Side-chain substitutions in a helical minibinder

The target was the Helitron helicase-like domain-containing protein of Eumeta variegata.

Target sequence: MPRRKRDSARKIASEPPQNTTLTAFFQLCQTDPFAKTLLYLDVPIYYTWDKTRKIFQRRKQGMPEEGHPEIMKTNAIGRVYTVHPNNAECFYLRMLLHEIRGPTNFTDLRTIDGYICHTYREACQRLGLLENDNHWELTLQEATLTASAEQIRELFAIILTTNPSNPKQLWDSFKRNMSDDILYQIRQANPELIIEFNDDIFNETLIRLEDKCLAINNQTLVEIGMPAPQRNTFSVLNYEITKEKKLQRQ

Starting binder sequence: MRSDDEEDESLEAALQRLQKLIRKFRREAERSDSDDDEDSEKKRRFFRILRRLYIRLQLQLYRFRNRR

This is the structural model for those sequences.
């Protein structure tokens, strides 16, 4: 199978790879104690790829890692694989690479709590990675700690187009996190008013989510199993603000 | 419901959209001049979320295409 690396150029089909970046990562984890703390995708933060020797080497320049002053780190971000694997075990293996730190061989990747699984799918099952809505909730929960409301809406729209089993529950759990910027903008435009989350703000969020879903695959939120937004006008929101202003002046 | 061709096209569209989001986020994160370690760590964590989702969608598409 041809292999592609984001940090290095590779010939495909003309020469079999002798060392891949994955097997080089296994070798690194055998000899470098800091590498054993890393996911495969974290390697470019701390290591450079030596194309000639087919090994990872610690970066010599960067900012010292907290608690490890001998380790230099950068803002490098790993790339997404663009080659489609031709069997399901390759996908399960790739899922495990995003979960298992410091593997020293392929068996380590399918060893969970000391149990050596027969397949990578079994290892994913033992880690709970194959549960449908459970991992969406965990994914969105982590996104609330790391991303803006717009980024969470982008992520959620993509999740919605995969037809999750209980999209309404996910919406109810995270709707505030997806609406924070809208609430902030309304408060900034109306500093004299006390404005909290309300159905009009959530409706605006639903409109934006539906627009994203329509752009992705021409799905409405109703077709996905979500609440239908009111699209009579953005004046629904303006009406509630205007009504609130009148009440506060009287 | 959608036909098999419509489901395949929907999953492919979701993958293409996610790939664009990953590229956009990666460009924005790499252009940052911030020395804030916490901000850099949050960006890396969110990037990890996006990559995990990408692999899950690829698997979903693969399984859908090979369920026969």

All structures and effects described here were computed by structure prediction rather than measured.

The first variant, R52Y/Y62A, altered the binder's second helix. Arg52 had formed salt bridges with target Glu99 and Glu142, while Tyr62 lay against target Phe91 and hydrogen-bonded to nearby backbone. Compared with the starting design, which remained the reference, the variant showed a loss of predicted affinity. The binder docked differently, with Tyr52 against target Phe91, Met95 and Trp136, and Ala62 making no lasting contact. Removing a charged and an aromatic anchor together may have unsettled the original arrangement.

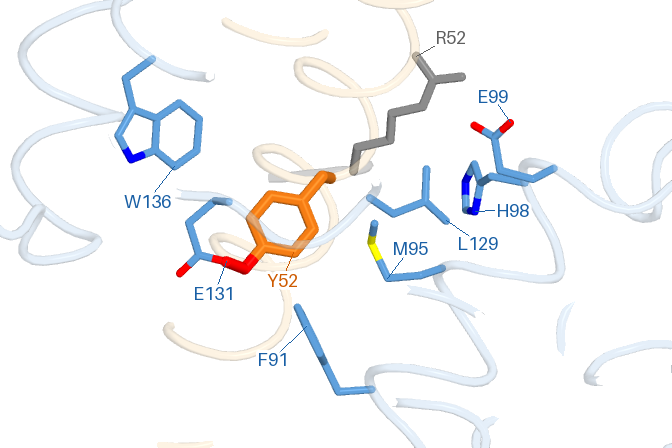
R52Y among target residues including Phe91, Met95, Glu99 and Trp136, with the old side chain gray, the new one orange and the target's residues blue. Dashes in these pictures mark polar contacts in a single prediction; the text follows the consensus of the predictions, so the two can differ.

In R17Q/S40I, binder Arg17 of the first helix had paired with target Glu154 but also sat near the like-charged target Lys212. Ser40, in the second helix, only grazed target Asn75. Here the substitutions raised predicted binding, and the variant became the reference. Gln17 kept the packing on target Ile158 and Ile216, binder Lys24 took over the salt bridge, and Ile40 still made little contact. Relief of charge repulsion was a plausible cause, though neither substitution was tested alone.

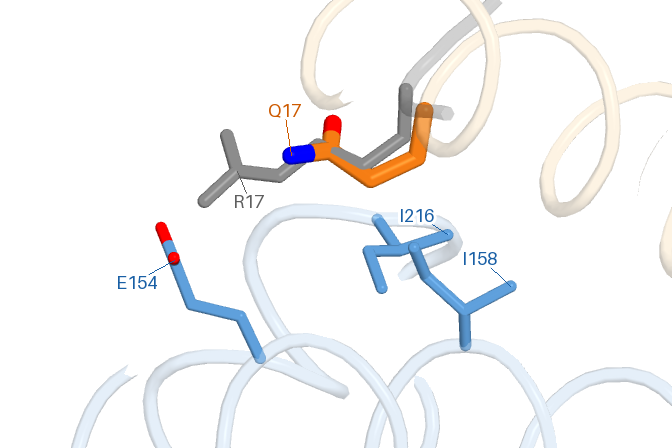
R17Q beside target Glu154, Ile158 and Ile216.

L21K/R63N changed binder Leu21, which rested on target Glu154 and Ile158, and Arg63, which lay near the positive target Arg121. The models suggested that this variant might well bind less tightly than the reference. Lys21 formed a salt bridge with Glu154, but binder Lys24 lost its own, and Asn63 had no steady partner. The new ion pair apparently just replaced an existing one, while putting charge beside a hydrophobic residue.

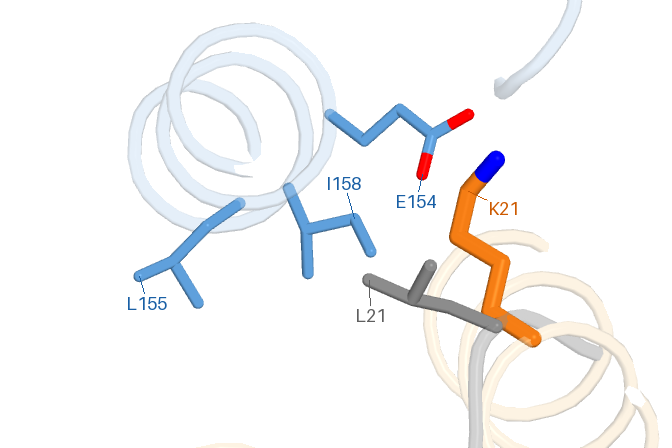
L21K with target Glu154, Leu155 and Ile158.

R52N/L53V shortened binder Arg52, the partner of target Glu99 and Glu142, and Leu53, which touched target Trp136. Once these were introduced, the predicted interaction persisted essentially unaltered, and the reference was kept. Asn52 hydrogen-bonded to target His98, Val53 contacted target Trp136 and Leu155, and binder Arg45 paired with Glu142. The salt bridges of Arg52 therefore seemed replaceable when other contacts compensated.

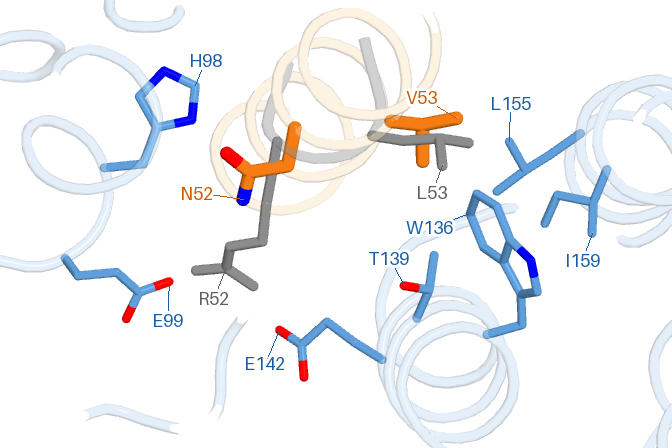
R52N/L53V among target residues including His98, Glu99, Trp136, Glu142 and Leu155.

F46H/I49K was built from the same reference, where binder Phe46 lay on target Ala147 and Gln151, and Ile49 on target Glu142 and Ala143. It was predicted to be a much weaker binder. His46 moved toward Glu142 and Ala143, Lys49 lay against target Thr139 and Glu142, and binder Arg52 lost its bridge to Glu142. Polar groups were probably a poor way to cover this partly nonpolar surface, since burying them costs favorable interactions with water.

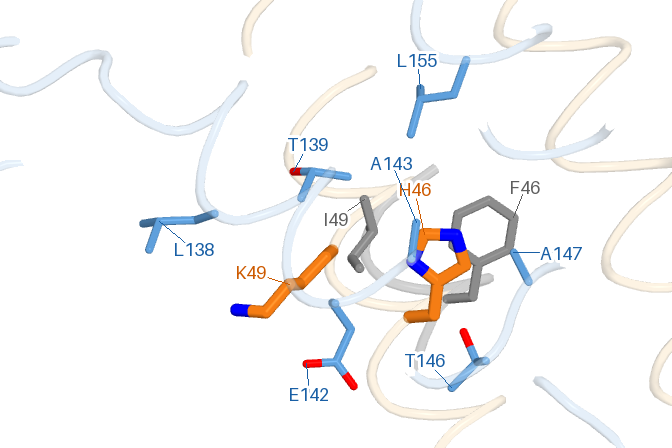
F46H/I49K near target Thr139, Glu142, Ala143, Thr146 and Ala147.

A29M/L57N replaced binder Ala29, which touched target Ile77, and Leu57, which touched target Thr162. In the predictions, this variant looked like a large step backward. Met29 still met Ile77, whereas Asn57 scarcely reached target Trp136 and Thr162. Lost hydrophobic packing at position 57 was the likelier cause, although the bulkier methionine could have contributed.

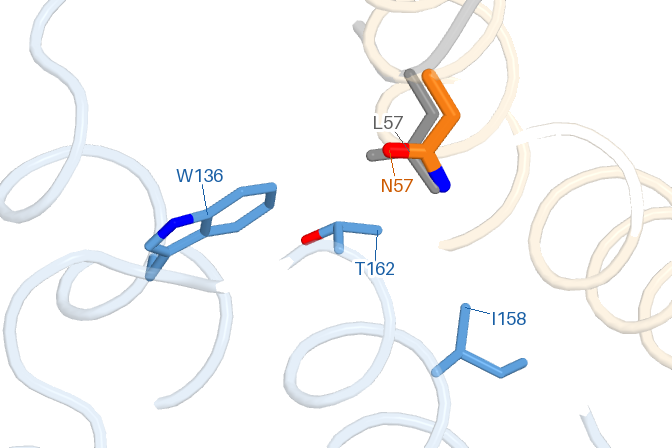
L57N facing target Trp136, Ile158 and Thr162.

F25W/K42L involved two binder residues with marginal contacts, Phe25 near target Ile77 and Gln151, and Lys42 near target Leu145 and Thr146. Relative to the reference, which was retained, the variant showed little change in predicted affinity. Trp25 packed against target Gln151, Glu154 and Leu155, while Leu42 stayed peripheral. The gain may have been offset as binder Lys24 lost its salt bridge and Ala29 and Glu30 left target Ile77.

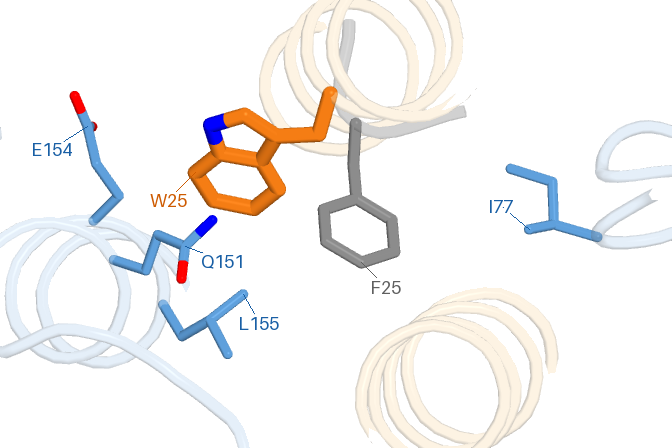
F25W with target Ile77, Gln151, Glu154 and Leu155.

L57P/R63E returned to binder Leu57, on target Thr162, and Arg63, near target Arg121. Here the substitutions sharply lowered predicted binding. The binder shifted, Pro57 touched target Trp136, and Glu63 merely brushed target Tyr92 without pairing with Arg121. Proline lacks the backbone hydrogen donor a helix needs, so it may have distorted the second helix. Like asparagine, it also gave up the leucine's packing on Thr162.

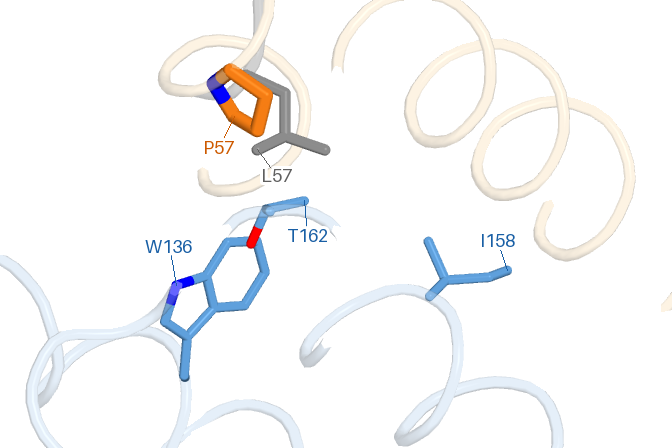
L57P beside target Trp136, Ile158 and Thr162.

A13M/I22W enlarged two residues of the binder's first helix, Ala13 against target Ile216 and Ile22 against target Val80. By prediction, this variant might well bind far less tightly than the reference. Met13 reached target Ile216 and Asn217, but Trp22 found no stable contact, and binder Leu11, Ala29 and Glu30 lost theirs. The added bulk perhaps kept the helix from seating properly.

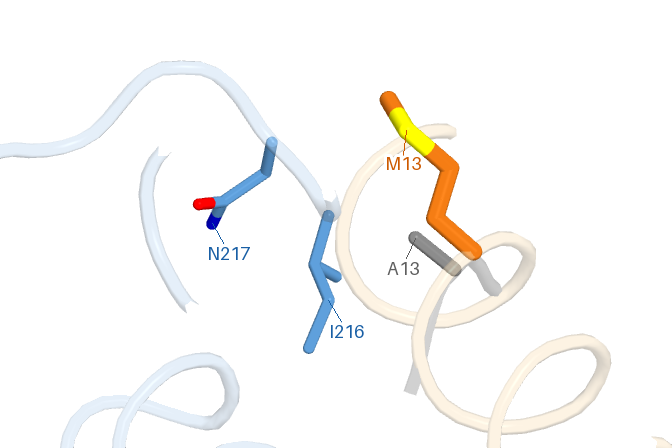
A13M next to target Ile216 and Asn217.

L18R/R63L exchanged binder Leu18, packed on target Ile158, and Arg63, the neighbor of target Arg121. With these in place, the modelled interaction weakened. Arg18 made only glancing contact with target Val80 and Ile158, as did Leu63 with target Ala88 and Tyr92. A charged side chain probably suited the nonpolar site at position 18 poorly. Removing Arg63 had again brought no net benefit, but a second substitution obscured its effect each time.

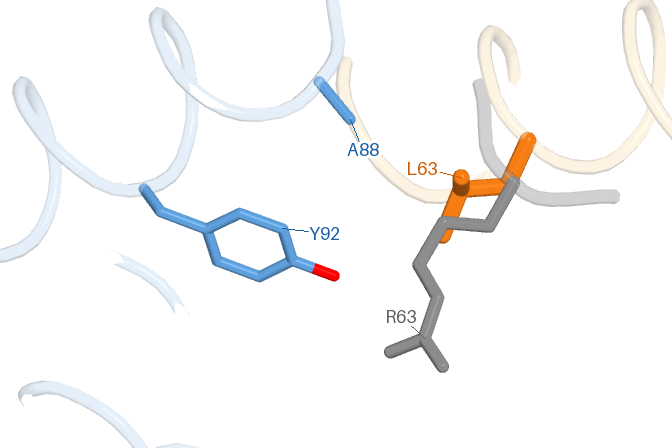
R63L near target Ala88 and Tyr92.

L11A/Q58Y was made at binder Leu11, which contacted target Thr162, and Gln58, which contacted target Phe91. Toward the target, it was by far the weaker binder in the predictions. Ala11 no longer held a contact, while Tyr58 packed on target Pro85 and Phe91. The added aromatic contact seemingly could not offset the smaller side chain at position 11, or was itself a poor fit.

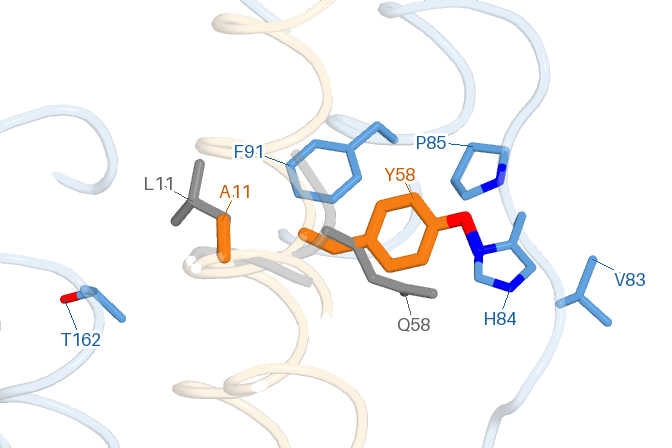
Q58Y and L11A with target residues including Pro85, Phe91 and Thr162.

L11F/A14M changed binder Leu11, on target Thr162, along with Ala14, which lightly touched target Ile158, Thr161, Thr162 and Ile216. Computationally, the variant looked like a major setback. Phe11 made no steady contact, Met14 packed on both threonines, and binder Ala13 and Gln17 lost packing on Ile216 and Ile158, respectively. Methionine may have wedged the helix away. Leucine might also fit position 11 best, although its contact had vanished without predicted cost in R52N/L53V.

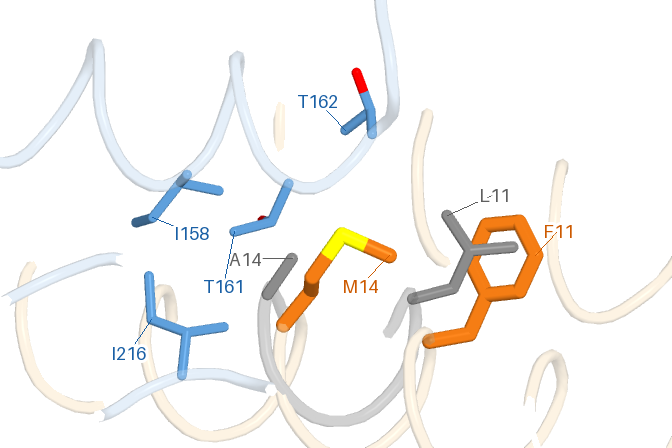
A14M and L11F with target Ile158, Thr161, Thr162 and Ile216.

In E7Q/K43R, binder Glu7 had hydrogen-bonded to target Asn163, and Lys43 had skimmed target Ile77. Compared with the reference, predicted affinity was about the same, and neither substitution was kept. Gln7 retained that bond and added one to the backbone of target Thr162, while Arg43 hardly touched target Asn75. These conservative changes probably mattered little, or were balanced by binder Glu30 and Arg44 losing contacts around Ile77.

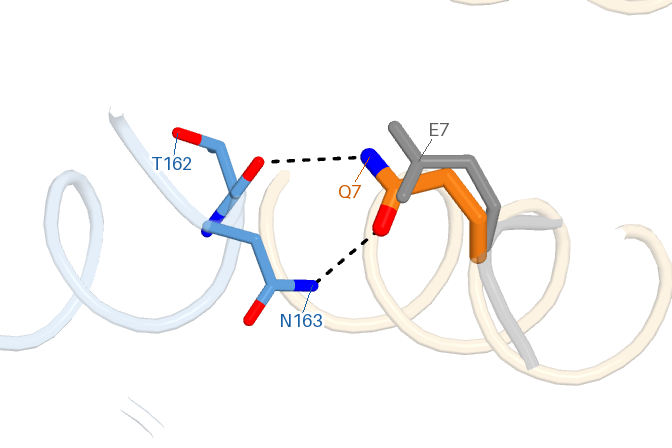
E7Q beside target Thr162 and Asn163.

E30D/I55T altered binder Glu30, lying on target Ile77, and Ile55, lying on target Arg94 and Met95. Here the pair increased predicted binding, and the variant became the reference. Asp30 hydrogen-bonded to the backbone of Ile77. Thr55 kept the packing and added a hydrogen bond to target His98, while binder Gln58 gained one to Arg94. Short polar side chains seemed to satisfy nearby polar groups without crowding, though their separate contributions were unknown.

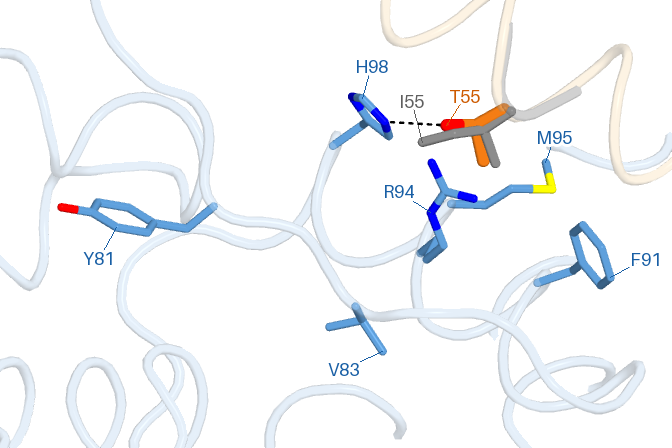
I55T among target residues including Phe91, Arg94, Met95 and His98.

R56K/R67E changed binder Arg56, which packed on target Met95 and His135 and bonded to the backbone of target Leu129, and Arg67, in the tail with no regular partner. The models suggested binding about as tight as that of the new reference, which stayed. Lys56 touched target Asn134 instead, and Glu67 hydrogen-bonded to target Tyr92. The bond from the tail may have compensated for the lost arginine contacts.

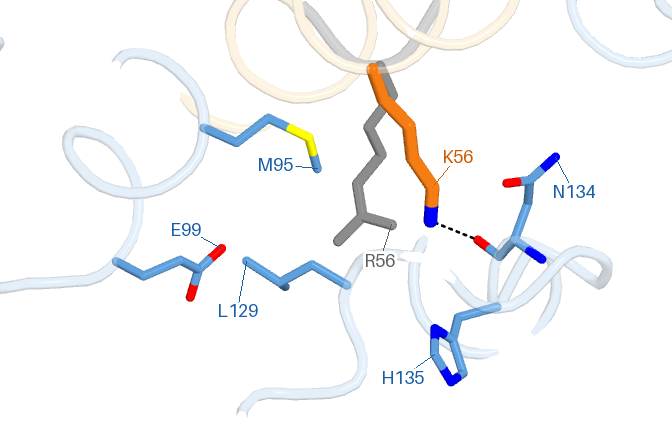
R56K near target Met95, Glu99, Leu129, Asn134 and His135.

T55Y/R67W placed aromatic rings at binder Thr55, bonded to target His98, and at the unengaged Arg67. Once they were introduced, the predicted interaction weakened greatly. Tyr55 reached target Tyr81 and Val83 and still touched His98, but the hydrogen bond to it disappeared, as did those of binder Asp30 and Gln58. Trp67 stayed free of the target, so the likelier cause was that tyrosine was too large for its site.

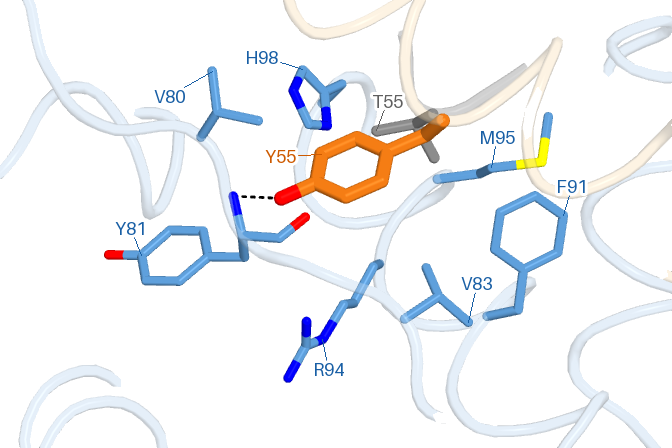
T55Y among target residues including Tyr81, Val83, Arg94 and His98.

F47L/R52A trimmed binder Phe47, which covered target Ile77 and Val80, and Arg52, which bridged to target Glu99 and Glu142. Against the reference, it was predicted to be the weaker binder. Leu47 only just reached Ile77, and Ala52 still touched target His98, though binder Thr55 lost its hydrogen bond there. Since asparagine had been tolerated at position 52 without salt bridges, the cost may have come from losing the ring, or from alanine's inability to make polar contacts.

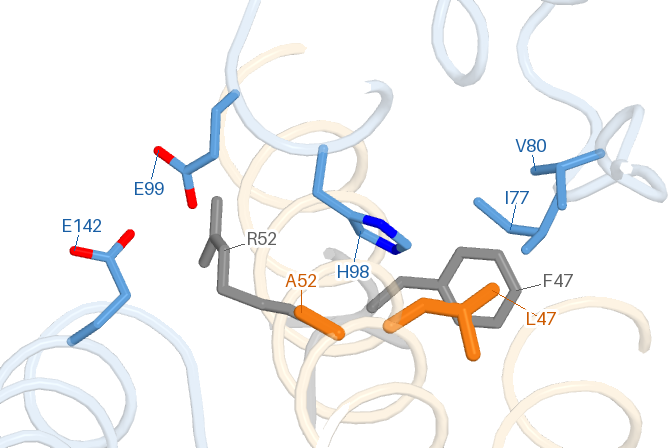
R52A and F47L with target Ile77, Val80, His98, Glu99 and Glu142.

The best design overall carried R17Q/S40I/E30D/I55T. It was predicted to bind better than the start, with a confidently modelled interface.

Final binder sequence: MRSDDEEDESLEAALQQLQKLIRKFRREADRSDSDDDEDIEKKRRFFRILRRLYTRLQLQLYRFRNRR

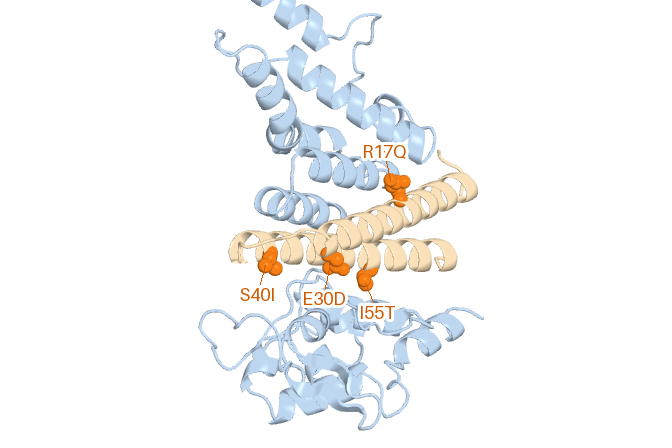
The final complex, with the target pale blue, the binder pale orange and the side chains that differ from the start as orange spheres.

The predictions, all drawn from paired substitutions, favored a hydrophobic framework. On the binder's first helix this meant Leu18 and Leu21 against target Ile158, Leu11 against target Thr162, and small residues at positions 13 and 14. On the second it meant Phe46 and Ile49 around target Ala143 and Ala147, Phe47 on target Ile77 and Val80, Leu57 by target Trp136 and Thr162, and Tyr62 on target Phe91.

Around that framework, they favored neutral Gln17, Lys24 paired with target Glu154, Asp30 at the backbone of target Ile77, and a small polar Thr55 at target His98. Binder position 52 accepted arginine or asparagine. The changes to avoid, by these predictions, were charged or polar replacements for the packed hydrophobic residues, proline in the second helix, and extra bulk at binder positions 13, 14, 22, 55 and 58.